User: A tryptophan flanked by two phenylalanines marks a strand of my target, a DUF1499 domain-containing protein from Mesangiospermae.

Target: MNSGTKPSYLGVQKNPPSLALCPATNNCISTAEEITDNQHYAPPWNYNPEDGNRKNPISKEEAITELLQVVTTLKPDNFTPLIAERREDYIRFIDDVEFWFPPGKNSIVEYRSASRTGNFDFDVNKKRIKALRLELEKKGWASQGNF

Starting minibinder: MSREEEVERIIDRLLHLAEEIGRIVVVPIRLSPTTEVEITYDPEEDSALLEIVERKSPKELRR

Computed backbone of the complex, before any changes:
């Protein structure tokens, strides 16, 4: 991931700690946005909701493992041989997806999914977040709000 | 055992180790030719950040 300089807005920002906001015009979802921003806001997730199907709460480490399982599951078709004739083709469109497990005793996950440059798929970040959320809900996670 | 299960086991061991030694760990994982994940876990703060980079080519978009 660090073969070059990553944009400064990636990672946990400071004062206060949070993920970055979205650019006003961009294909981007961030839990750090204001709830009134219908285009960029999405609610945080909770891996131990009170009304979930899970008898006992899971640890943050177990939640990280579940999230990674879902990410891996949604990528199995990407193991089909994609024979690119040139390696440059793999770098034209870069999406960054961040999941932050904030400090302290909580079961909250904040996230940001954004395209660095222009993108043919106008809804890719919303679609990705929805797909991940639906799979996580099968494991007992919930969104902190509607949508 | 699948590769996904093996990766999950290794990550679990590394997160546990971070707790035992009280140090931040950074775990890079390549899931596919187009998807890389980096996990940073801070046991002192009890916080984690997963950073996923997905690179798509014009050929992938045509499919």
């Amino acid at each position: 991931m660090n073969s070059g300089t990553k944009p400064s807005y990636l990672g946990v920002q400071k004062n206060p700690p949070s993920l970055a906001l979205c650019p006003a015009t961009n294909n981007c979802i961030s839990t750090a946005e204001e709830i009134t921003d219908n285009q960029h806001y999405a609610p945080p997730w909770n891996y131990n909701p009170e009304d979930g199907n899970r008898k006992n709460p899971i640890s943050k480490e177990e939640a990280i493992t579940e999230l990674l399982q879902v990410v891996t599951t949604l990528k199995p078709d990407n193991f089909t041989p994609l024979i690119a004739e040139r390696r440059e083709d793999y770098i034209r469109f870069i999406d960054d997806v961040e999941f932050w497990f904030p400090p302290g005793k909580n079961s909250i996950v904040e996230y940001r999914s954004a395209s660095r440059t222009g993108n043919f798929d106008f809804d890719v970040n919303k679609k990705r977040i929805k797909a991940l959320r639906l799979e996580l809900e099968k494991k007992g996670w919930a969104s902190q709000g509607n949508f | 055992m699948s590769r996904e299960e093996e990766v999950e086991r290794i990550i679990d061991r590394l997160l546990h180790l971070a707790e035992e030694i009280g140090r931040i760990v950074v775990v890079p994982i390549r899931l596919s030719p187009t998807t890389e994940v980096e996990i940073t876990y801070d046991p002192e703060e009890d916080s984690a950040l997963l950073e996923i980079v997905e690179r798509k080519s014009p050929k992938e978009l045509r499919r």

How do they meet?

Advisor: That tryptophan is the target's W100. The binder's third strand pairs with the target stretch from F93 to F101, while its helix lies against the target helix containing L68. All structures and outcomes here are predictions, with no binding measurements behind them.

User: What do the binder substitutions T35→W and L61→W do?

Advisor: The pair is predicted to bind worse. In the second strand, W35 reaches target V71, K75 and F79, but loop position 61 loses target F93, which may outweigh that gain.

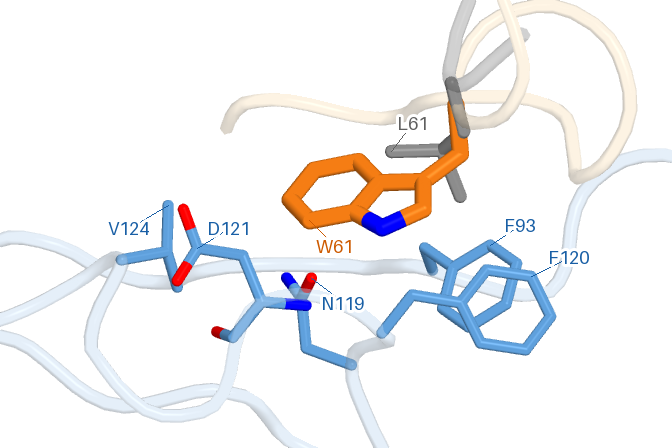
L61→W near target F93 and F120, with the old side chain gray, the new one orange and target residues blue. Each close-up shows one of several predicted models, with close polar atoms joined by dashes; only those that persist from model to model count as bonds in the text.

User: And E4→K, L50→S, E51→D and K59→R?

Advisor: These are strongly disfavored by the calculation, with no reliable placement. In the parent sequence, L50 nestles among target I64, L67, F99 and F101, and E51 forms a salt bridge with target K6. Small, polar serine probably suits that hydrophobic pocket poorly.

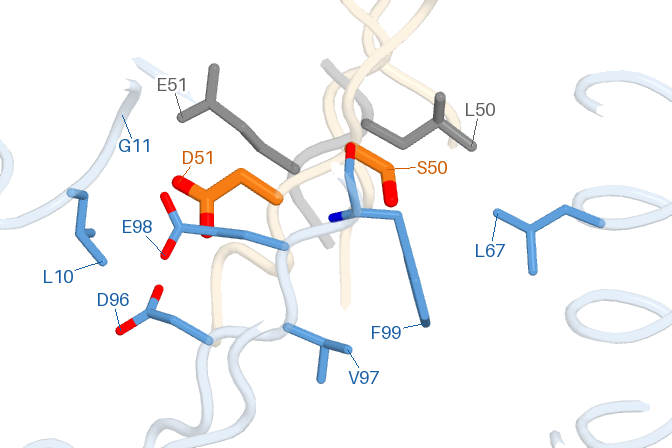
L50→S and E51→D, overlaid on the earlier pose, near target L67, E98 and F99.

User: What about E8→N and I11→Y in the helix?

Advisor: They are expected to reduce affinity. Y11 adds target I64 to its L68 contact, but the shorter N8 keeps only target T65, giving up the hydrogen bond to Q69.

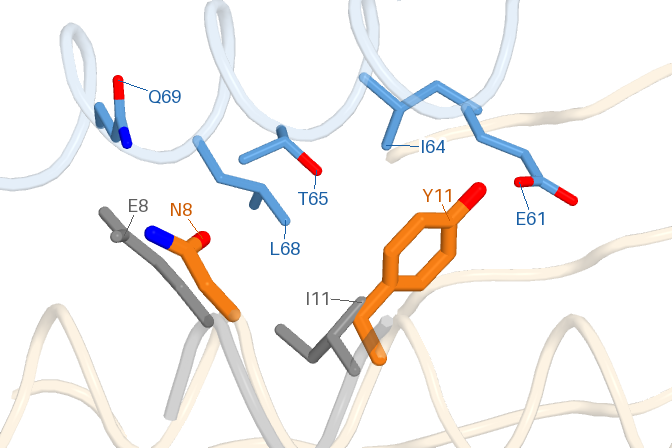
E8→N and I11→Y beside target I64, T65, L68 and Q69.

User: The next round has E8→M, L31→A, D46→N and R63→K.

Advisor: Predicted binding is about unchanged, so the parent sequence stays. M8 trades its hydrogen bond to target Q69 for contact with L68. Neutral N46 loses the salt bridge to target K60 but keeps a backbone hydrogen bond, suggesting the charge is dispensable in this combination.

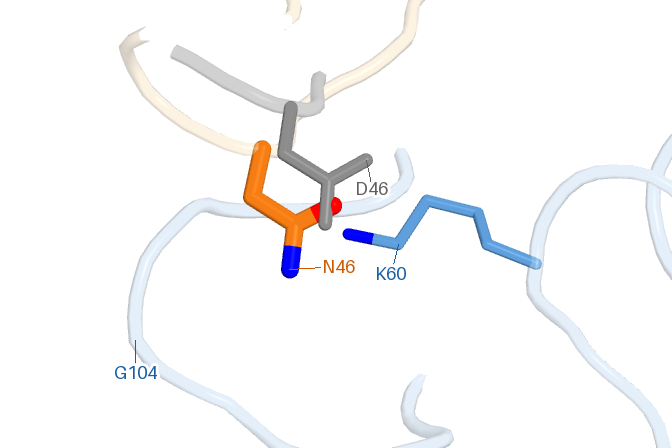
D46→N near target K60 and G104.

User: How about I11→M, E19→Y, L31→Y and R63→M?

Advisor: This is a much poorer predicted binder. M11 still meets target L68, and Y19 removes a like-charge pairing with target E61. However, the binder moves, and its L50 loses target F101.

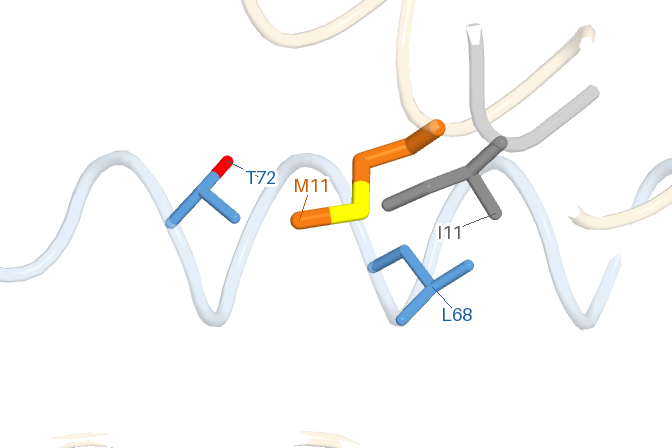
I11→M near target L68 and T72, with the old binder overlaid on the new pose.

User: And V37→P, E45→L, S47→G and A48→V?

Advisor: The variant is predicted to bind far more weakly, and its position is uncertain. Binder E45 and S47 ordinarily touch target P103, and A48 fits against I64 and F101. Proline and glycine may also destabilize the binder's strands.

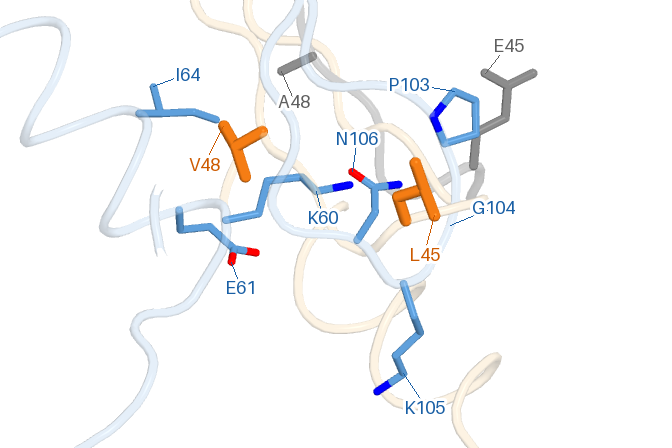
E45→L and A48→V, overlaid on the earlier pose, near target I64 and P103.

User: What happens with R55→V and P58→D?

Advisor: The calculation disfavors them. At the third strand's end, V55 loses target Y90 and only grazes F93 and I94. D58 moves from target R92 to Y90 as the binder repositions.

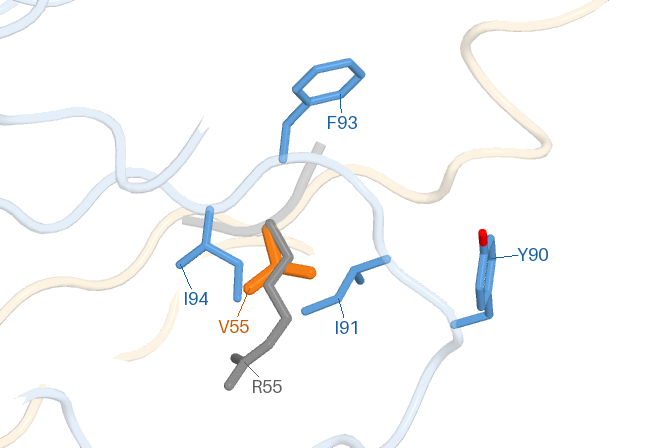
R55→V near target Y90, F93 and I94.

User: And S32→V with R55→F?

Advisor: These are expected to reduce affinity. F55 keeps target Y90 and adds I94, while V32 makes no lasting contact. Those local contacts don't explain the decline, though binder E8 loses its hydrogen bond to target Q69.

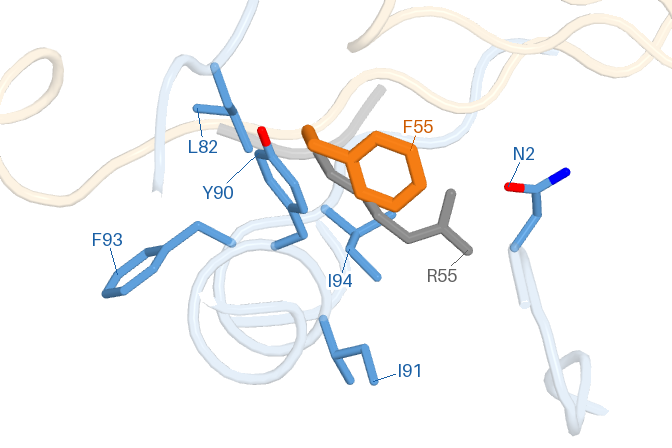
R55→F near target Y90 and I94.

User: What about Y41→R and S47→V?

Advisor: That design is predicted to bind much worse. R41 merely brushes target I64, and V47 leaves target P103 for W100. The strand pairing slips, with binder A48 now bonding to the backbone of target F99.

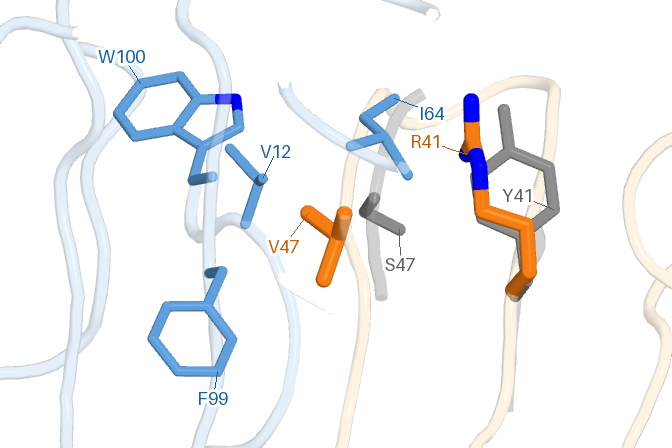
S47→V and Y41→R near target I64 and W100, with the old binder overlaid on the new pose.

User: Next come A48→G and E54→A.

Advisor: They are expected to reduce affinity sharply. Both keep their backbone hydrogen bonds, but G48 has no side chain to set against target I64 and F101. A54 exchanges a salt bridge with target R128 for contact with F79, and the binder shifts. Either loss could matter.

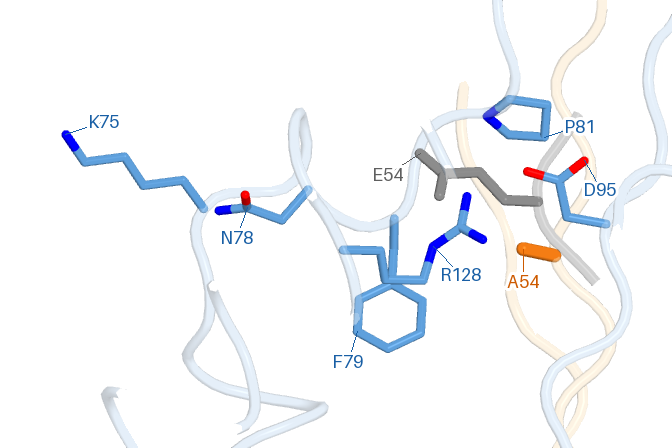
E54→A near target F79, D95 and R128.

User: And E19→Y, L31→K, E36→P and R63→Y?

Advisor: The result is a far poorer predicted binder, in an altered orientation. Y19 touches target E61, while K31 drifts from target V71 and T72 toward N78. Lysine likely suits that patch poorly, and proline may distort the second strand.

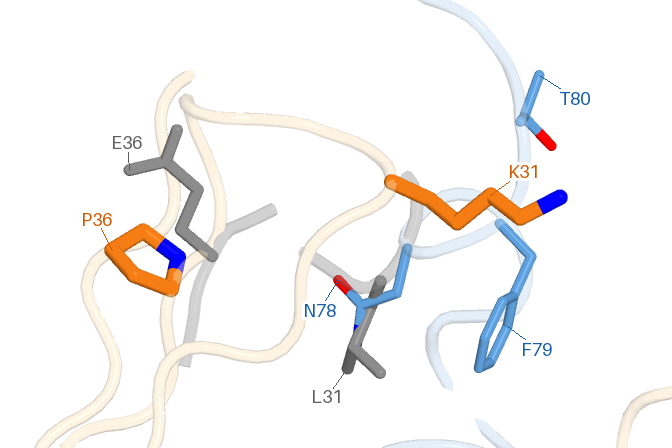
L31→K and E36→P near target N78 and F79, with the old binder overlaid on the new pose.

User: What do V7→I, L31→I, I52→V and E60→D do?

Advisor: Together they are predicted to bind more tightly, and this becomes the parent sequence. The longer I7 reaches from the helix to target L68, Q69 and T72, and first-strand I31 settles against V71 and T72. V52 retains target V71, V97 and F99, while D60 moves from target L82 to T80. Fuller hydrophobic packing is a plausible cause, though no substitution is isolated.

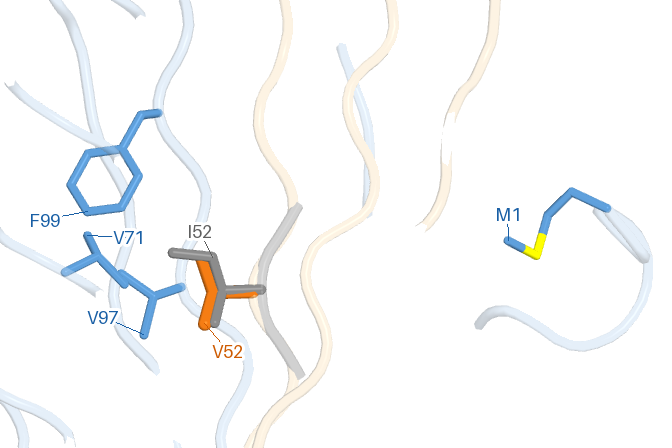
I52→V among target V71, V97 and F99.

User: From there, A48→F and R63→F?

Advisor: Those are heavily disfavored by the calculation. F48 adds target L68 and F99, but its backbone partner switches from F101 to F99, and binder I7 loses L68. The ring seemingly fits only by displacing the strand. F63 finds no stable partner.

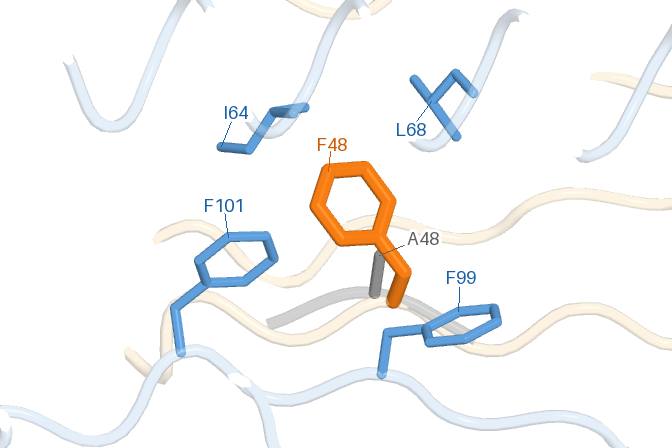
A48→F among target I64, L68, F99 and F101, with the old binder overlaid on the new pose.

User: How about S32→R and L50→F?

Advisor: The pair is predicted to bind more weakly. R32 hydrogen-bonds to the backbone of target V71, T72 and L74, and F50 adds target L68. These gains leave the outcome unexplained, although binder E4 loses its hydrogen bond to target Q69.

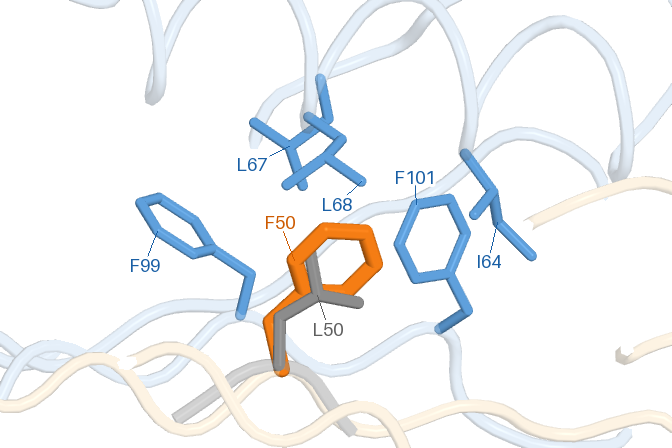
L50→F among target I64, L67, L68, F99 and F101.

User: And P33→R with I39→V?

Advisor: They are expected to enhance affinity, and both enter the parent sequence. Loop residue R33 reaches target L82, where proline had no lasting contact, perhaps using the aliphatic part of its long side chain. V39, like isoleucine, only skims target L68.

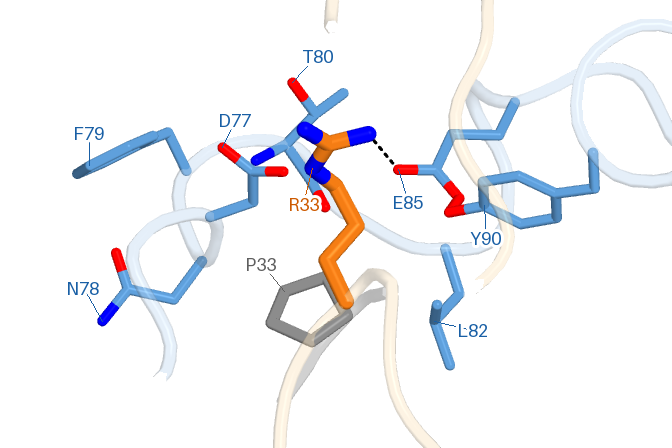
P33→R near target F79, T80 and L82.

User: What about A48→G and L50→I?

Advisor: This is a poorer predicted binder. I50 keeps leucine's partners and adds target I64, but G48 again gives up side-chain contact with I64 and F101, possibly leaving a gap.

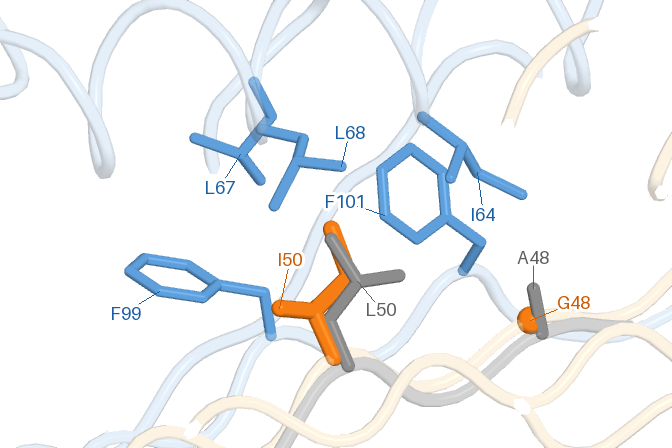
L50→I and A48→G near target I64, F99 and F101.

User: And E36→Q, E38→D, L49→F and L50→Q?

Advisor: These are predicted to bind far worse, with no dependable arrangement. The parent sequence rests L49 against target G11, V12 and W100, and L50 against L67, F99 and F101. Like serine earlier, glutamine brings polarity into that hydrophobic pocket, a likely contributor.

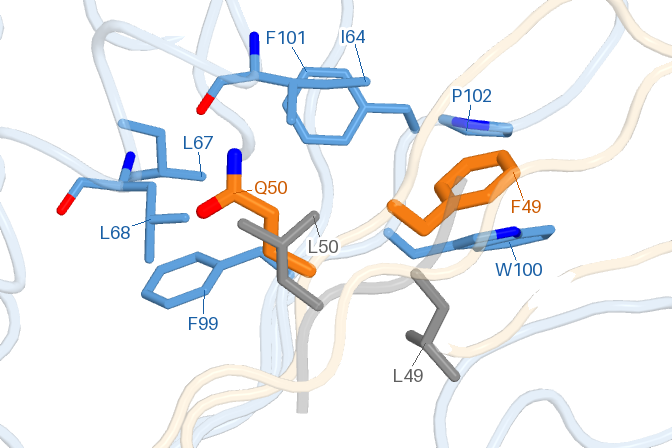
L50→Q and L49→F, overlaid on the earlier pose, near target F99, W100 and F101.

User: Which design comes out best, and what does this target want?

Advisor: The best carries V7→I, L31→I, P33→R, I39→V, I52→V and E60→D. It is predicted to bind better than the start, with a confidently modelled interface.

Final sequence: MSREEEIERIIDRLLHLAEEIGRIVVVPIRISRTTEVEVTYDPEEDSALLEVVERKSPKDLRR

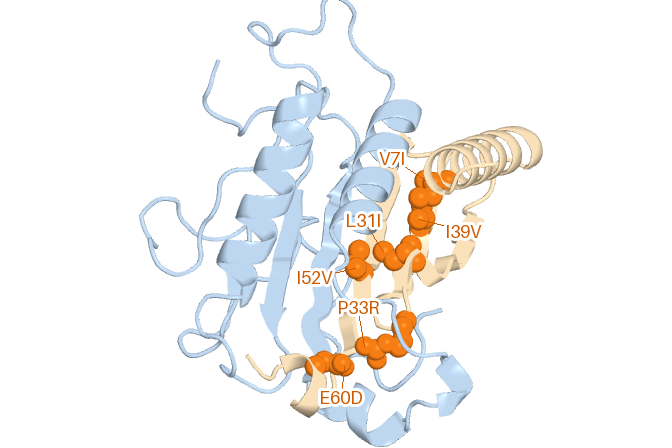
The final complex, with the target pale blue, the binder pale orange and side chains that differ from the start as orange spheres.

The predictions favor a binder strand held in register, with A48, L50, V52, E54 and K56 bonding to the backbone of target F101, F99, V97, D95 and F93. They favor small alanine at 48, leucine at 49 and 50, and a branched aliphatic residue at 52. The best design also keeps salt bridges from E51 and E54 to target K6 and R128.

Around that strand, the calculation favors isoleucines at binder 7, 11 and 31 covering target L68, V71 and T72, with R33 reaching target L82 and L61 against F93.

Designs with polar residues at 50, glycine or larger side chains at 48, or prolines in the second strand are disfavored, and added aromatic bulk brings no predicted gain. Because every round combines substitutions, these position-specific preferences remain inferences.